Our starting design was an antibody Fv modelled against an HPr domain-containing protein from Bacillaceae.

The target sequence: MEKMVVFQIPSVGLSLQRIIEFVQLNTLFQSEIYLIKNKQRFNAKSITSIVSVVFTSKKEEEFIISVKGQNAEKDINKIIDFFGNNKLRIQ

The starting design: VH: EVKLVESGGGLVQPGGSLRLSCATSGFTFEFYSMAWVRQPPGKALEWLAFIRNEYQGETTDYSASVKGRFTISRDNSQSILYLQMNTLRAEDSATYYCARSLSYYYIHDYWGQGTLVTVSA VL: QVLMTQTPLSLPVSLGDQASISCRSSQSLVSSDGYNYLEWYLQKPGQSPKLLIYKASNRYSGVPDRFSGSGSGTDFTLKISRVEAEDLGVYYCFQTLHSPRTFGGGTKLEIK

Residues are numbered sequentially along each chain. Every structure and outcome here was computed, and none was confirmed by experiment.

The heavy chain lay across the target's strands, with Phe31 and Tyr55 against a largely hydrophobic surface around target Ile64. Its third loop reached a helix carrying target Glu73 and Asn77, which the light chain also touched.

## Design 1: Light-chain Asp33

We begin with light-chain Asp33 to Glu, in CDR-L1. The aspartate sat against target Glu73, close to a like charge. This variant brought a gain in predicted affinity and was carried forward. Glu33 touched target Glu73 and Lys74, while light-chain Lys55 gained a salt bridge to target Asp81. The longer side chain probably placed its charge more comfortably.

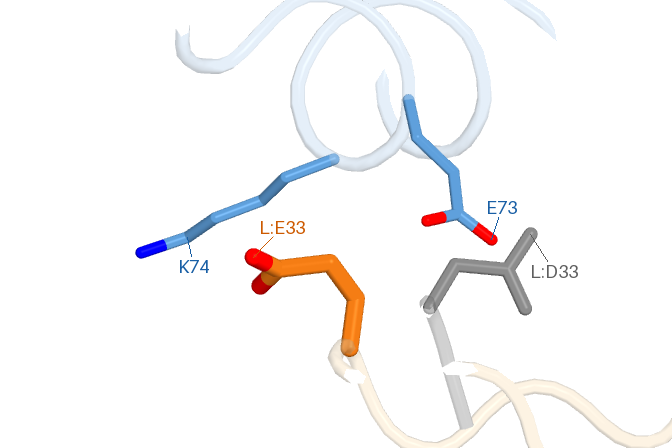
Light-chain Asp33 to Glu beside target Glu73 and Lys74, with the old side chain gray, the new one orange and target residues blue. Each close-up shows one of several predicted models, with close polar atoms joined by dashes; the description keeps to bonds found in a majority of the models.

## Design 2: Heavy-chain Tyr55

Next came heavy-chain Tyr55 to Ser, in CDR-H2, where the ring lay against target Met4, Ile36, Lys39 and Ile64. Should the binder carry serine, its affinity was expected to fall, so tyrosine stayed. Serine reached only Met4, apparently too small to cover this patch.

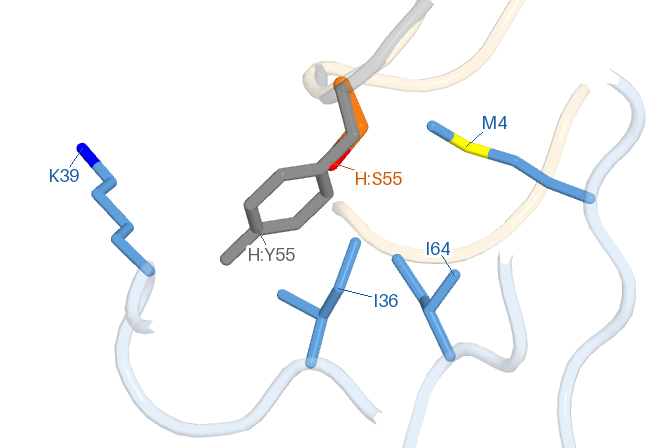
Heavy-chain Tyr55 to Ser, with target Met4, Ile36, Lys39 and Ile64.

## Design 3: Light-chain Glu33

Light-chain Glu33 to Tyr replaced the glutamate resting on target Glu73 and Lys74. Compared with the best design so far, it was predicted to enhance affinity, and it was kept. Tyrosine held both contacts and added a hydrogen bond to target Asn71. A neutral ring with a polar tip plausibly suited a site beside an acid.

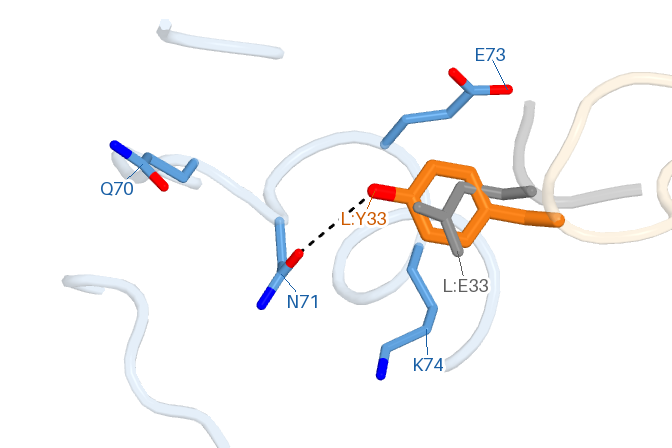
Light-chain Glu33 to Tyr, with target Asn71, Glu73 and Lys74.

## Design 4: Heavy-chain Phe31

Heavy-chain Phe31 to Asn changed a CDR-H1 residue nestled against target Val6, Glu62, Phe63 and Ile64. Under this variant, the modelled interaction was strongly disfavoured, and phenylalanine remained. Asparagine touched only Ile64, suggesting that a small polar group matched this mostly nonpolar surface poorly.

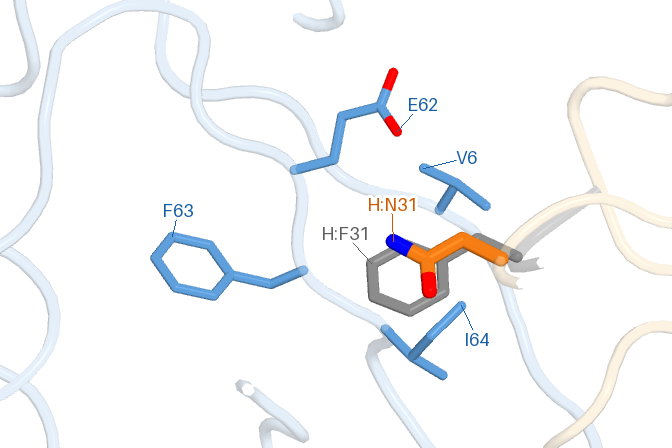
Heavy-chain Phe31 to Asn, with target Val6, Glu62, Phe63 and Ile64.

## Design 5: Light-chain Tyr35

Light-chain Tyr35 to Pro replaced a CDR-L1 ring leaning on target Asn77. The predicted outcome for engagement was a large loss, and the substitution was dropped. Proline made no lasting contact, and the binder shifted. Light-chain Ser31, Tyr33 and Tyr37 lost their hydrogen bonds to target Glu73, Asn71 and Asn77, respectively. The ring may have helped seat the whole loop.

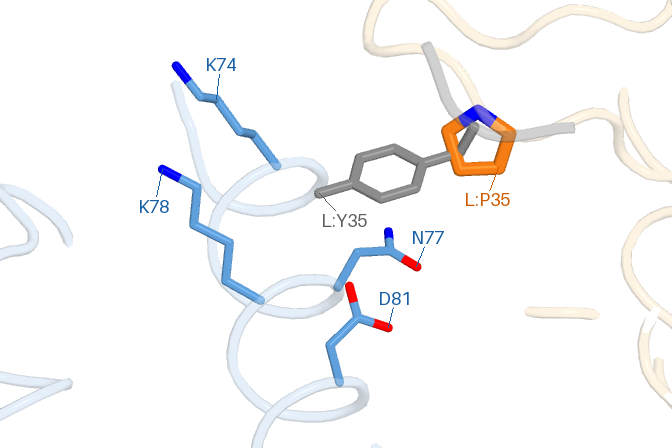
Light-chain Tyr35 to Pro, with target Lys74, Asn77, Lys78 and Asp81.

## Design 6: Light-chain Tyr35

Light-chain Tyr35 to Lys exchanged the same ring on target Asn77 for a flexible, charged chain. As a result, much predicted affinity was lost, and tyrosine stayed. Lysine only grazed target Asn77 and Asp81, the binder shifted again, and light-chain Tyr33 and Tyr37 lost the same hydrogen bonds. Length seemed no replacement for a flat packing surface.

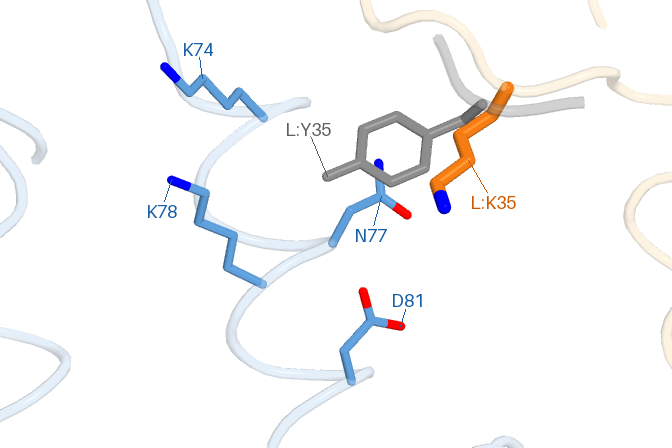
Light-chain Tyr35 to Lys, with target Lys74, Asn77, Lys78 and Asp81.

## Design 7: Heavy-chain Phe31

Heavy-chain Phe31 to Trp enlarged the ring that met target Val6, Glu62, Phe63 and Ile64. The variant gave a large loss in predicted affinity and was set aside. The binder could not be placed reliably, so contacts offered no explanation. Tryptophan may simply have been too bulky.

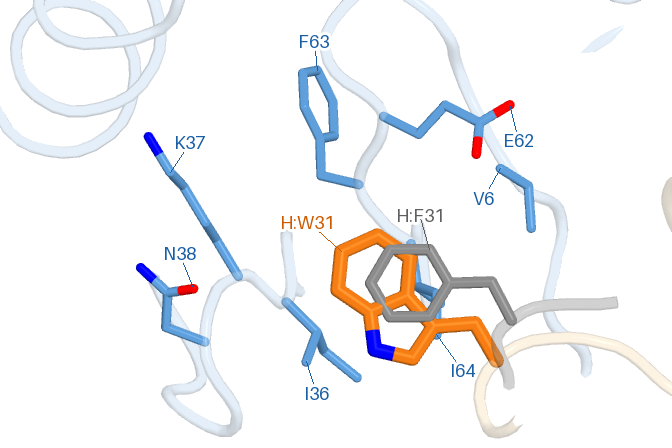
Heavy-chain Phe31 to Trp, with target residues including Val6, Glu62, Phe63 and Ile64.

## Design 8: Heavy-chain Asn53

Heavy-chain Asn53 to Ser altered a CDR-H2 residue that just brushed target Met4 and Ile64. With serine there, affinity was expected to fall, so asparagine was retained. Serine had no stable contact, and light-chain Tyr37 lost its hydrogen bond to target Asn77. The local contacts explained little; perhaps asparagine supported the loop's shape.

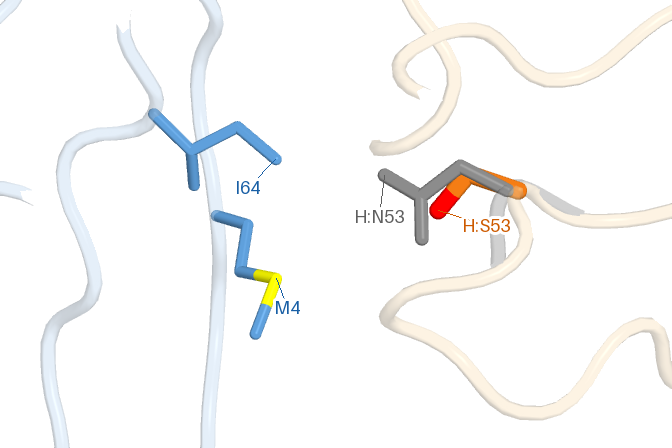
Heavy-chain Asn53 to Ser, with target Met4 and Ile64.

## Design 9: Heavy-chain Tyr104

Heavy-chain Tyr104 to Arg took us to CDR-H3, where the tyrosine now rested on target Lys3 and Ile76. Against the best design so far, arginine was predicted to reduce affinity, and it was not kept. The packing disappeared, and a positive charge sat near Lys3. Both lost contact and repulsion probably contributed.

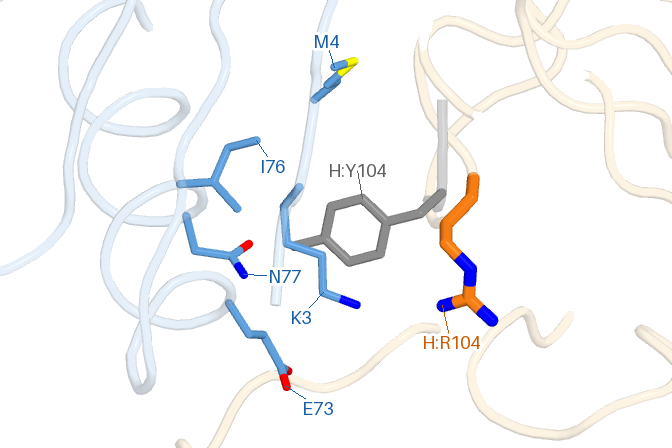
Heavy-chain Tyr104 to Arg, with target residues including Lys3 and Ile76.

## Design 10: Light-chain Tyr33 and Lys55

Two light-chain substitutions came together, Tyr33 to Asn and Lys55 to Ser. Tyr33 hydrogen-bonded to target Asn71 and touched Glu73 and Lys74. Lys55, in CDR-L2, made a hydrogen bond to target Asn77 and a salt bridge to Asp81.

Under this variant, the computed interaction was heavily disfavoured, and neither substitution survived. Asn33 touched only target Lys74, Ser55 held no contact, and light-chain Tyr37 lost its bond to target Asn77. The polar network along the helix seemed to unravel, though neither substitution could be singled out.

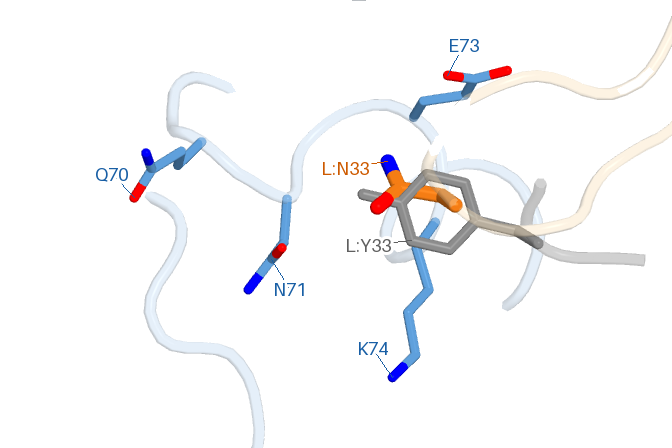
Light-chain Tyr33 to Asn, with target Asn71, Glu73 and Lys74.

## Design 11: Heavy-chain Phe31

Heavy-chain Phe31 to Met put a flexible chain where the ring met target Val6, Glu62, Phe63 and Ile64. The predicted outcome for engagement was essentially no change, and phenylalanine stayed. Methionine kept all those contacts except Val6. The site appeared to need a hydrophobic group of suitable size, aromatic or not.

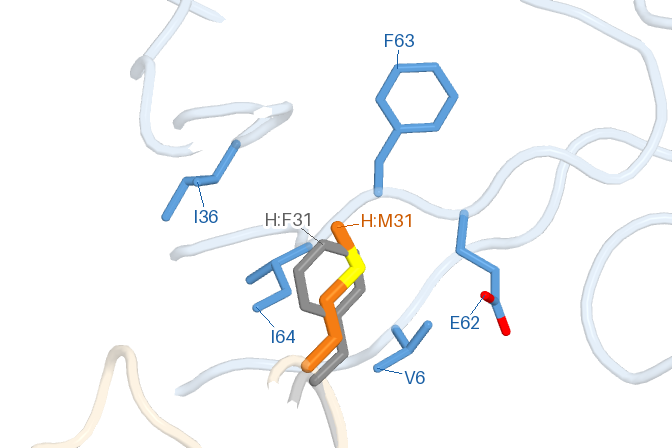
Heavy-chain Phe31 to Met, with target Val6, Glu62, Phe63 and Ile64.

## Design 12: Light-chain Ser61

Light-chain Ser61 to Tyr changed a CDR-L2 residue that skimmed target Asn85. Predicted affinity was neither appreciably gained nor lost as a result, so serine remained. Tyrosine merely brushed target Leu88, probably too peripheral a contact to matter.

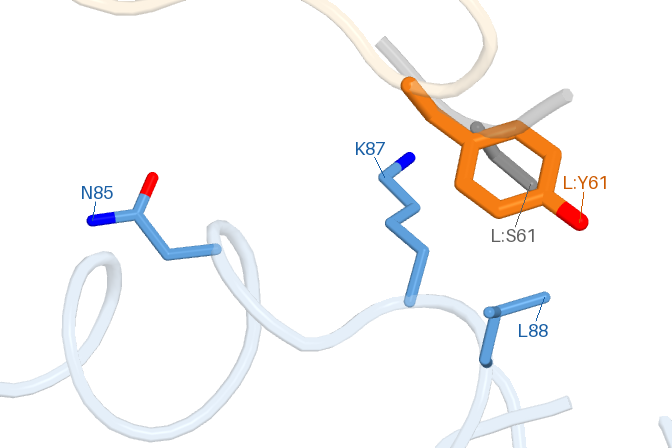
Light-chain Ser61 to Tyr, with target Asn85, Lys87 and Leu88.

## Design 13: Heavy-chain Leu102 and Tyr105

Heavy-chain Leu102 to Phe and Tyr105 to Asp came together in CDR-H3. Leu102 had no consistent contact, while Tyr105 hydrogen-bonded to target Asn77 and lay against it and Ile80. This variant produced a large gain in predicted affinity, and both substitutions were carried forward.

Phe102 packed against target Val5 and formed a backbone-to-backbone hydrogen bond with Val6. Asp105 made no lasting contact, but heavy-chain Tyr104 picked up a hydrogen bond to target Asn77. Meanwhile, heavy-chain Phe31 let go of target Val6, and light-chain Lys55 lost its salt bridge. The loop may have settled more closely along the strand, but neither substitution was tested alone.

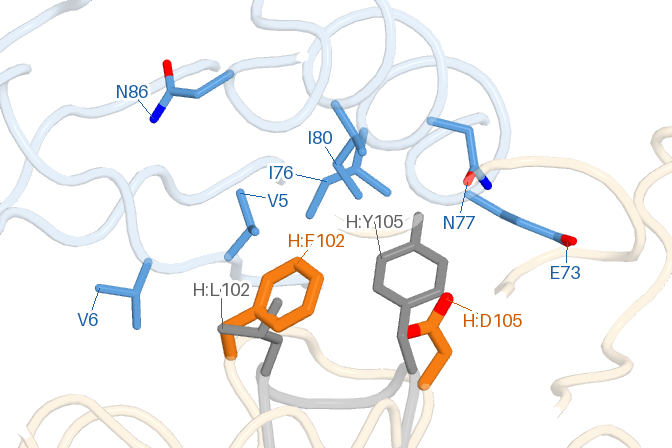
Heavy-chain Leu102 to Phe and Tyr105 to Asp, with target Val5, Val6, Asn77 and Ile80.

## Design 14: Light-chain Tyr35

Light-chain Tyr35 to Ser put a small polar group in place of the ring on target Asn77. Should the binder carry it, affinity was expected to fall sharply, so tyrosine stayed. Serine hydrogen-bonded to Asn77 and light-chain Lys55 regained its salt bridge, but light-chain Tyr33 lost its bond to target Asn71. The new polar contacts apparently could not replace the ring's packing.

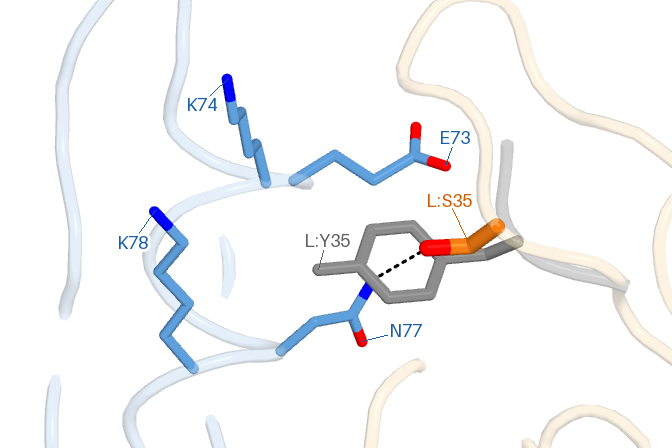
Light-chain Tyr35 to Ser, with target Glu73, Lys74, Asn77 and Lys78.

## Design 15: Heavy-chain Gln56 and light-chain Tyr33

Heavy-chain Gln56 to Leu was paired with light-chain Tyr33 to Glu. Gln56, in CDR-H2, touched target Met4; Tyr33 lay against target Asn71, Glu73 and Lys74, hydrogen-bonding to Asn71. Compared with the best design so far, the pair was predicted to roughly preserve affinity, and it was not adopted.

Leu56 still touched target Met4, while Glu33 kept only target Glu73, which light-chain Tyr35 now also met. Leucine's hydrophobic fit might have offset the loss of tyrosine, but the effects could not be separated.

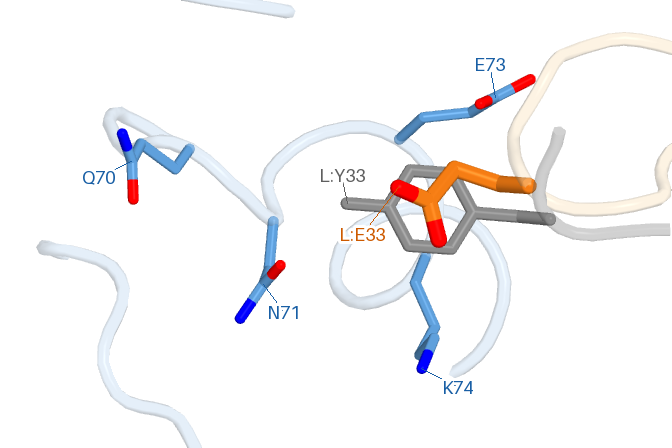
Light-chain Tyr33 to Glu, with target Asn71, Glu73 and Lys74.

## What the predictions favoured

Design 13 was the best overall, with predicted binding far better than at the start. It carried light-chain Asp33 to Tyr, and heavy-chain Leu102 to Phe and Tyr105 to Asp.

Its sequence: VH: EVKLVESGGGLVQPGGSLRLSCATSGFTFEFYSMAWVRQPPGKALEWLAFIRNEYQGETTDYSASVKGRFTISRDNSQSILYLQMNTLRAEDSATYYCARSFSYDYIHDYWGQGTLVTVSA VL: QVLMTQTPLSLPVSLGDQASISCRSSQSLVSSYGYNYLEWYLQKPGQSPKLLIYKASNRYSGVPDRFSGSGSGTDFTLKISRVEAEDLGVYYCFQTLHSPRTFGGGTKLEIK

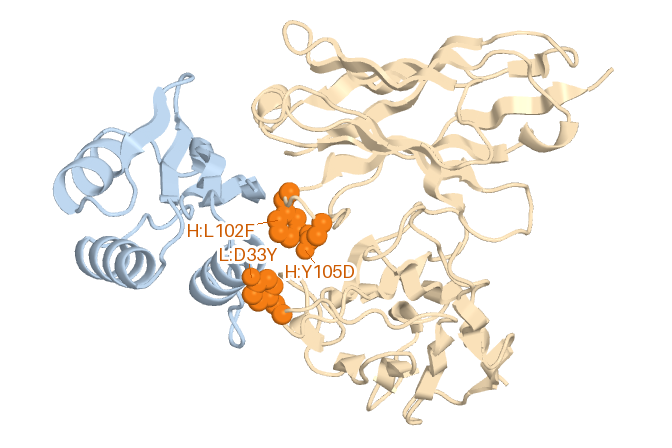
The final complex, with the target pale blue, the binder pale orange and side chains that differ from the start as orange spheres.

So what did this target want? On its strands, the predictions favoured well-fitted hydrophobic packing from the heavy chain: phenylalanine or methionine at 31, tyrosine at 55, and Phe102 together with Asp105. They also preferred heavy-chain Asn53, and Tyr104 spanning strand and helix. Around the helix, they favoured light-chain tyrosines at 33 and 35, amid hydrogen bonds to target Asn71, Glu73 and Asn77, to which light-chain Ser31, Tyr37 and Lys55 contributed.

The predictions argued against trading the rings at heavy-chain 31 and 55 or light-chain 35 for small polar groups, and against shrinking light-chain 33 and 55 together. They likewise disfavoured proline or lysine at light-chain 35, tryptophan at heavy-chain 31, and like charges close to target Lys3 or Glu73.